The target is an acyl carrier protein from Streptomycetaceae, or possibly one domain of it. Its binding site is mostly helical, with hydrophobic side chains lying beside several acidic ones.

Target sequence: MTEQQLTAYLVEFIADILDLPPGEVGTDVPLEYLGVDSATALVLVTCLSEYLRREVRPVEVFDHPSVQELAEHLAGPVSEGAGAA

The binder is a nanobody, numbered sequentially along its chain, and it starts as: QVQLVESGGGSVQAGGSLRLSCAASGSTSNIITMGWFRQAPGKEREGVAALIPGIGKPYYANSVKGRFTVSLDNAKNTVYLQMNSLKPEDTALYYCAAREKYTHDKLLSENYDYWGQGTQVTVSA

In silico complex, binder last:
Amino acid sequence: MTEQQLTAYLVEFIADILDLPPGEVGTDVPLEYLGVDSATALVLVTCLSEYLRREVRPVEVFDHPSVQELAEHLAGPVSEGAGAA
Amino acid sequence: QVQLVESGGGSVQAGGSLRLSCAASGSTSNIITMGWFRQAPGKEREGVAALIPGIGKPYYANSVKGRFTVSLDNAKNTVYLQMNSLKPEDTALYYCAAREKYTHDKLLSENYDYWGQGTQVTVSA
């Protein structure tokens, strides 16, 4: 799973759940500033675990609290395809 | 291994109300979306309402907006469909369904993994 795929997944999830315009989901903004509360974060963790077919724990979202940081964390390193961050 | 049991179906006159229940049991911690679907005789099954149980975020078909309300009792793993202002066109076999995957379209039946047996709703003129 690439960082780009995960970014798109996270933006789509946040826009849908919070009824936000697509342009208002800043990828470098803390999730709580977008309006993601603890209940929504837990749903996100469950969705990510299914999407990645591995366990994602709540602490991973807490420790990487923006779309950009979380996508980078979950994607893992790709030596030539890795984006900035 | 999720089991879904619907209840609350019945017969009612047009303008009346019914509340359907769907109790989920088994391995429910991974359910992302629960939905209500209906199928009238000779018609394809169609999505009616859905919600994301963890946060109670609802989604509705246009044909039921303002008349139906989906809700959750998290402690009981039970989803409800409150149906008000019922019309003869709402007559159908109503199914509860659940899925363990996030998708954008919450009302497509092909995206759901677990299904109940259905409960009949009949609305007479």
């Amino acid at each position: 799973m690439t960082e780009q795929q995960l970014t798109a997944y996270l933006v789509e999830f946040i826009a849908d759940i919070l009824d936000l315009p697509p342009g208002e989901v800043g990828t470098d903004v803390p999730l709580e500033y977008l309006g993601v509360d603890s209940a929504t974060a837990l749903v996100l963790v469950t969705c990510l675990s299914e999407y990645l077919r591995r366990e994602v724990r709540p602490v991973e979202v807490f420790d990487h609290p923006s779309v950009q940081e979380l996508a980078e964390h979950l994607a893992g390193p790709v030596s030539e395809g890795a984006g900035a961050a | 291994q999720v089991q879904l049991v619907e209840s609350g179906g019945g017969s009612v006159q047009a303008g009346g109300s019914l509340r359907l229940s769907c109790a989920a049991s088994g391995s429910t911690s991974n359910i992302i979306t629960m939905g209500w679907f209906r199928q009238a005789p000779g018609k394809e099954r169609e999505g009616v309402a859905a919600l994301i149980p963890g946060i109670g975020k609802p989604y509705y078909a246009n044909s039921v907006k303002g008349r139906f309300t989906v809700s959750l009792d998290n402690a009981k793993n039970t989803v409800y469909l409150q149906m008000n202002s019922l019309k003869p066109e709402d007559t159908a076999l109503y199914y509860c369904a659940a899925r363990e995957k996030y998708t954008h379209d919450k009302l497509l039946s092909e995206n759901y993994d677990y299904w109940g047996q259905g409960t009949q709703v009949t609305v007479s003129a």

The effects described here all come from computed structures, not measurements, and real binding may differ.

At the outset, the binder's I32 in CDR1 rests on target T46 and C47. In CDR2, I55 lies against target I17 and A39, K57 pairs with D19, and Y59 hydrogen-bonds to D16. In CDR3, K101 touches target E50, K106 pairs with D16, and Y102 meets Y9, F13, C47 and D16. Each design makes one edit to the reference, the best design so far, which is initially this nanobody.

The edit K57->V in CDR2 makes the modelled interaction much weaker. The lysine forms a salt bridge with target D19, whereas the valine design has no reliable placement on the target. A short, uncharged side chain cannot replace that ion pair, which probably helps anchor the loop.

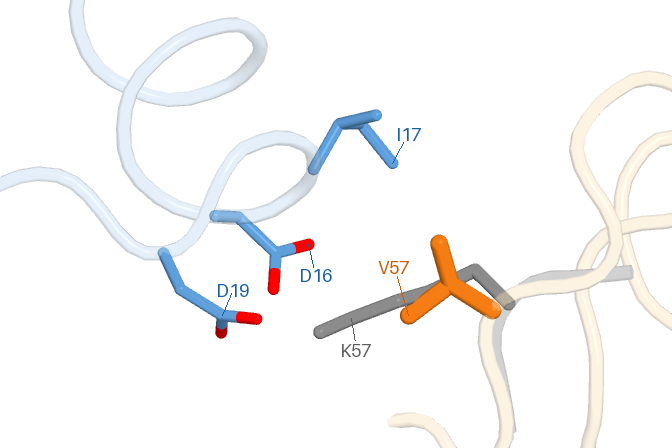
K57->V overlaid on the reference pose near target D16, I17 and D19, with the old side chain gray, the new one orange and target residues blue. Only one of the repeated predictions is pictured each time, with dashes for its possible hydrogen bonds; a bond that most other predictions lack is treated as absent in the text.

Y102->W in CDR3 is predicted to boost binding, and this design becomes the reference. Tryptophan retains tyrosine's packing against target Y9, F13 and C47 and its hydrogen bond to D16, while also lying against E12 and D16. The larger ring plausibly covers this patch more fully and still offers a hydrogen-bond donor.

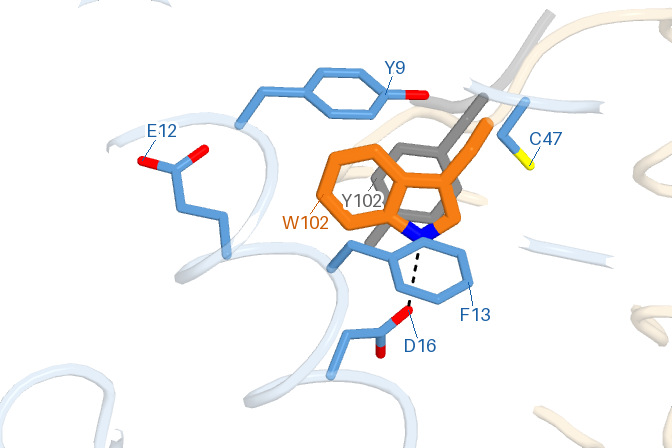
Y102->W among target Y9, E12, F13, D16 and C47.

With Y59->I in CDR2, the modelled interface deteriorates. Tyrosine both leans on target D16 and hydrogen-bonds to it, but with isoleucine the binding arrangement becomes uncertain. Losing the hydroxyl and the ring that positions it is a likely cause.

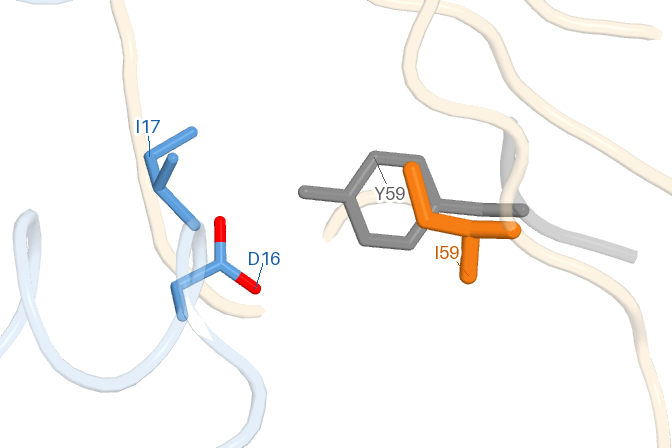
Y59->I beside target D16 and I17.

G54->Q, also in CDR2, is superior by the score and is carried forward. Glycine only grazes target A39 and V43, while glutamine settles against V43. Its methylene groups appear to supply useful packing, although the binder's I55 gives up a contact it has with target T40 in the preceding reference.

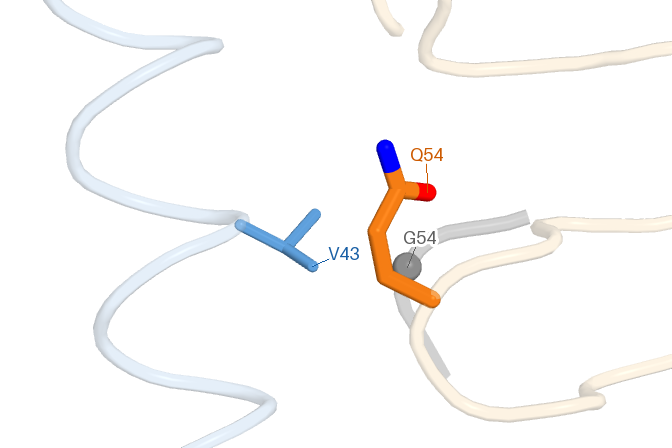
G54->Q next to target V43.

The modelled interaction gets much stronger with R99->V in CDR3, giving a new reference. Neither arginine nor valine touches the target consistently, so contacts do not explain the gain. An indirect effect on the loop's shape is possible.

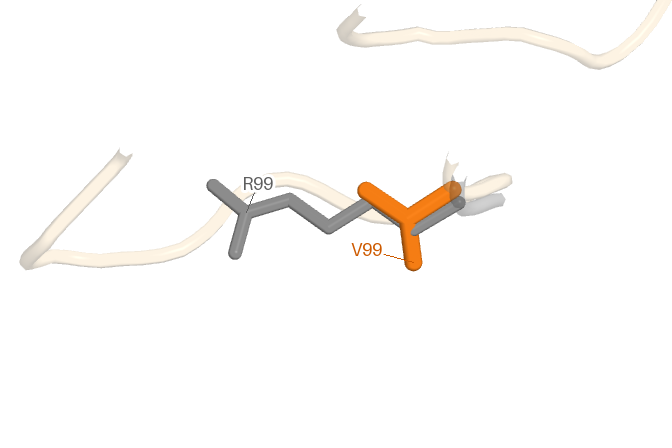
R99->V, with no target residue near enough to show.

Q54->L is predicted to diminish binding. Leucine lies against target V43 just as glutamine does, so greater hydrophobicity alone is no advantage here. Elsewhere, the binder's H104 loses a hydrogen bond to target E12, though that need not be the cause. Glutamine's polar tip may better suit a partly exposed position.

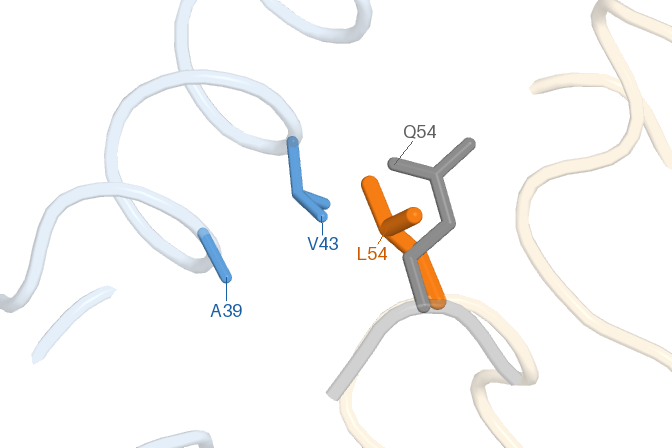
Q54->L near target A39 and V43.

H104->A in CDR3 leaves the modelled interface about as good as before, and the reference keeps histidine. The ring touches and hydrogen-bonds to target E12, while alanine makes no lasting contact. That bond seems to contribute little, perhaps because water can satisfy the same groups, and its loss is therefore a poor explanation for the Q54->L result.

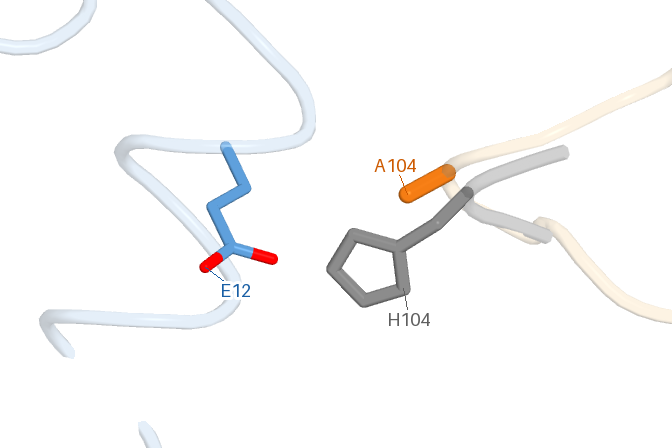
H104->A beside target E12.

Y59->V is far inferior by the score. Tyrosine's hydrogen bond and packing with target D16 vanish, and valine finds no stable partner. The binder's H104 also lets go of target E12, but since H104->A is tolerated, the lost D16 interaction is the likelier cause.

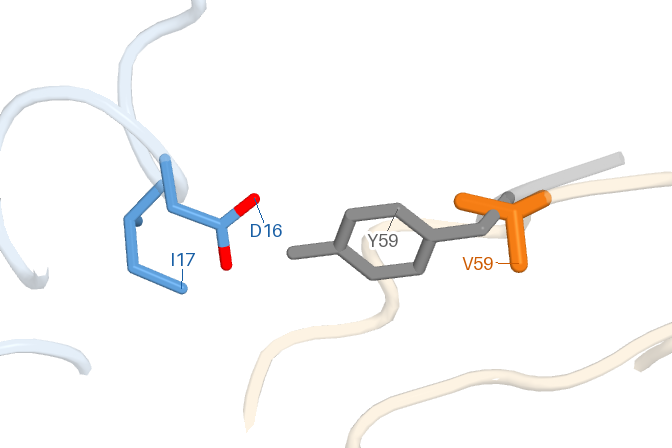
Y59->V near target D16 and I17.

With K101->S in CDR3, the modelled interaction gets weaker. Lysine lies along target E50, which serine scarcely reaches. The edit removes both length and a positive charge near an acidic residue, and either could matter.

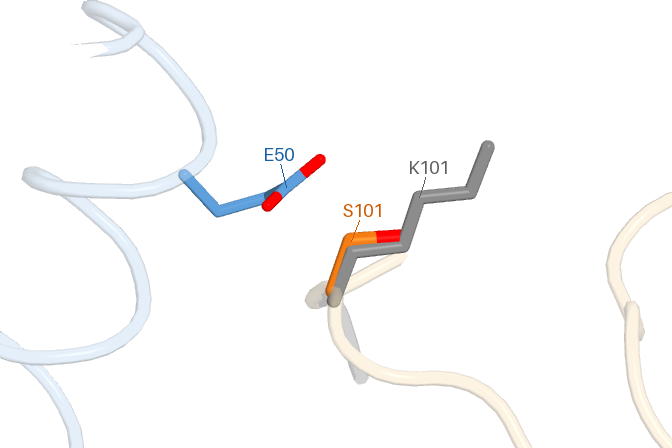
K101->S next to target E50.

The edit Y59->W makes the modelled interface deteriorate. Tryptophan merely brushes target D16 and I17, without tyrosine's hydrogen bond to D16. Taken with the isoleucine and valine designs, this suggests that the position needs tyrosine's particular reach and hydroxyl, for which hydrophobic or aromatic bulk is no substitute.

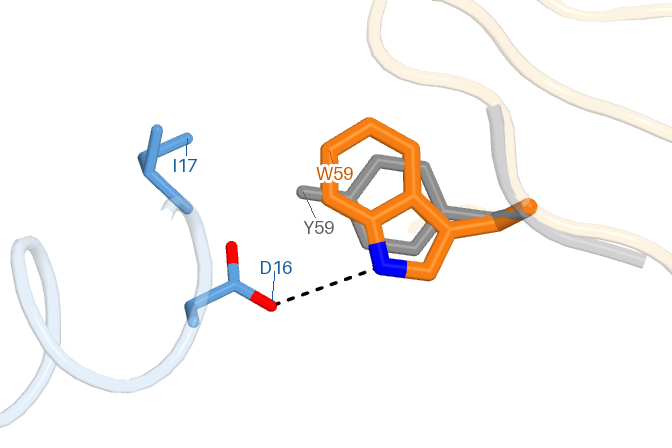
Y59->W alongside target D16 and I17.

I55->H in CDR2 is predicted to diminish binding sharply. Isoleucine sits on target I17 and A39, while histidine keeps I17 and trades A39 for V43. The binder's I32 gains contact with target E50, and its Q54 gains a hydrogen bond to T46, but these do not compensate. A polar ring is probably a poor match for this aliphatic patch.

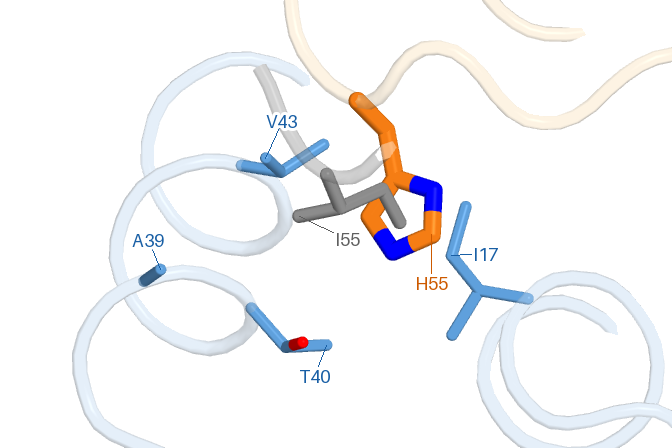
I55->H among target I17, A39, T40 and V43.

I55->L is about level by the score, so isoleucine stays. Leucine preserves the contacts with target I17 and A39 and extends to T40 and V43. Either aliphatic shape seems adequate, and touching more of the surface brings no evident reward.

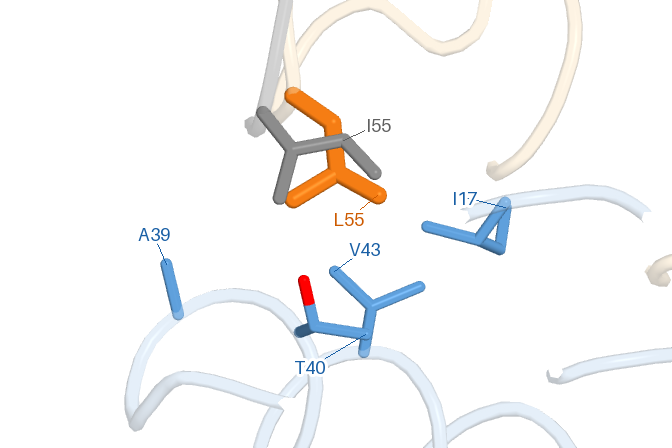
I55->L among target I17, A39, T40 and V43.

The modelled interaction gets weaker with K101->I. Isoleucine still rests against target E50, as lysine does, so contact alone is insufficient. Serine and isoleucine both lack lysine's charge, which suggests that attraction to the acidic surface matters even without a defined salt bridge.

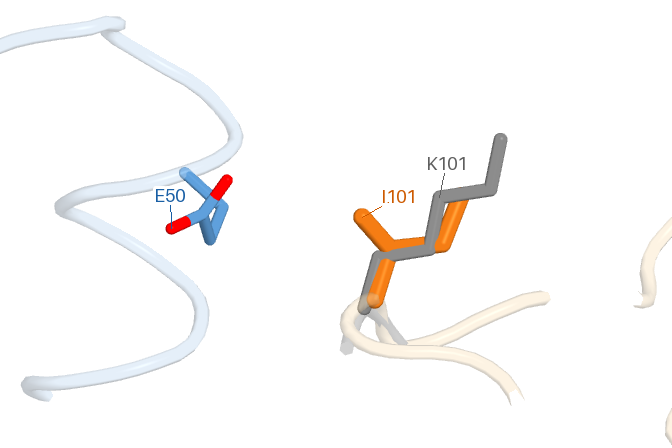
K101->I beside target E50.

E100->N in CDR3 has little effect on predicted binding and is not retained. Glutamate and asparagine each make only glancing contact with target E50. Removing a negative charge might seem helpful against an acidic site, but this side chain is probably too peripheral to matter.

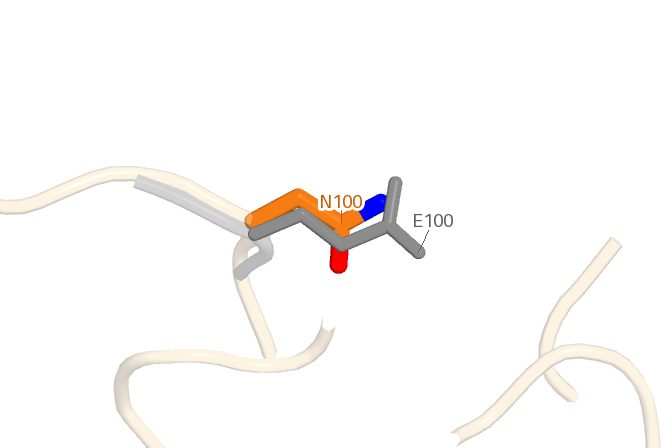
E100->N, shown without any neighbouring target residue.

With W102->R, the modelled interface deteriorates severely. Tryptophan spans target Y9, E12, F13, D16 and C47, whereas the arginine design yields no trustworthy binding geometry. Although acidic residues are nearby, a flexible, charged side chain apparently cannot replace a broad ring on the aromatic patch.

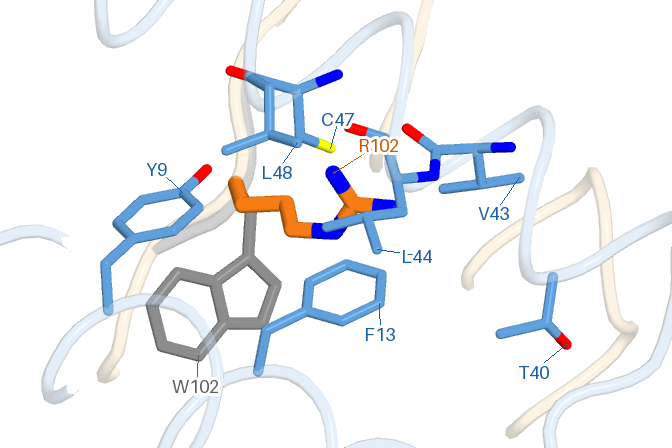
W102->R overlaid on the reference pose, with nearby target residues including Y9, F13, V43 and C47.

The reversion W102->Y is inferior by the score. Here tyrosine touches the same target residues as tryptophan and also hydrogen-bonds to D16, so the identity of the partners does not explain the difference. The result agrees with the earlier Y102->W design and may reflect the greater surface that tryptophan buries.

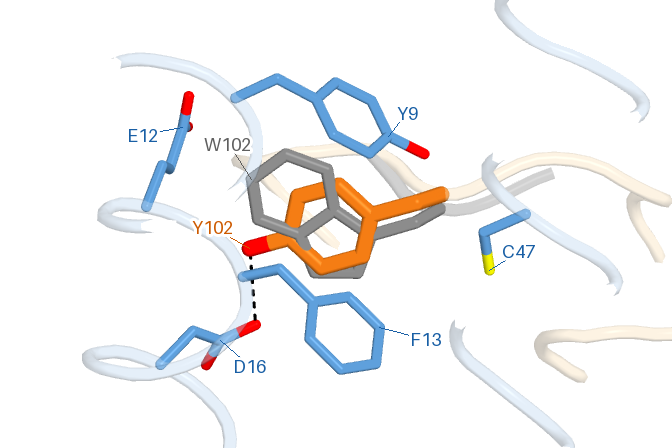
W102->Y among target Y9, E12, F13, D16 and C47.

I32->V in CDR1 leaves the modelled interaction essentially unchanged, and the reference stands. Isoleucine touches target V43, T46 and C47, while the shorter valine keeps only C47. The contacts with V43 and T46 thus appear dispensable at this position.

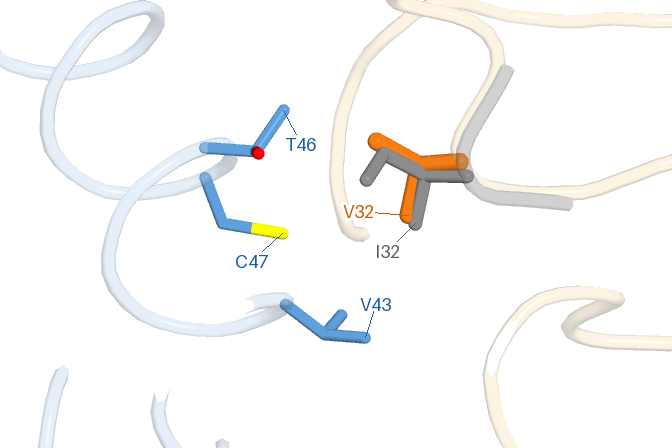
I32->V near target V43, T46 and C47.

The best design overall combines G54->Q, R99->V and Y102->W. It is far superior to the starting nanobody by the score, and its interface is predicted with confidence.

Final sequence: QVQLVESGGGSVQAGGSLRLSCAASGSTSNIITMGWFRQAPGKEREGVAALIPQIGKPYYANSVKGRFTVSLDNAKNTVYLQMNSLKPEDTALYYCAAVEKWTHDKLLSENYDYWGQGTQVTVSA

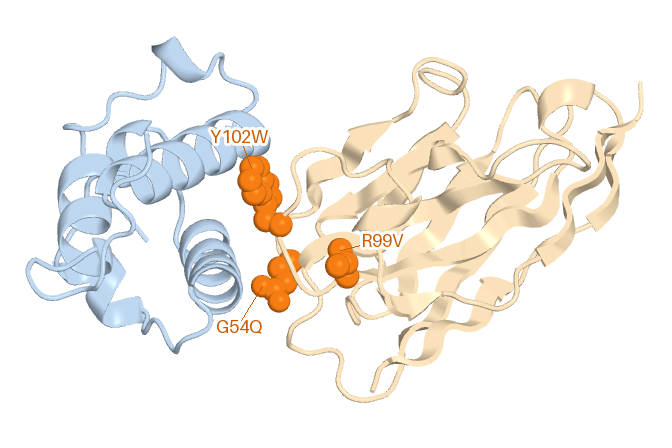
The final complex, with the target pale blue, the binder pale orange and the side chains that differ from the start as orange spheres.

Against this target, the predictions favor hydrophobic packing flanked by partners for the acidic residues. Binder position 102 needs a broad aromatic ring, preferably tryptophan, to cover target Y9, F13 and C47 while hydrogen-bonding to D16. Position 55 suits isoleucine or leucine against target I17 and A39, and position 54 does best, among the residues tried, with glutamine against V43. On the acidic side, the predictions favor binder K57 for target D19, Y59 for D16 and K101 near E50. The binder's K106 also pairs with target D16, though its contribution is untested.

Valine is strongly preferred to arginine at binder position 99, for reasons the contacts do not reveal, while positions 32, 100 and 104 tolerate the edits tried. The changes to avoid are removing the lysine at 57 or 101, replacing the tyrosine at 59, placing a polar ring at 55, and exchanging the aromatic ring at 102 for a charged side chain.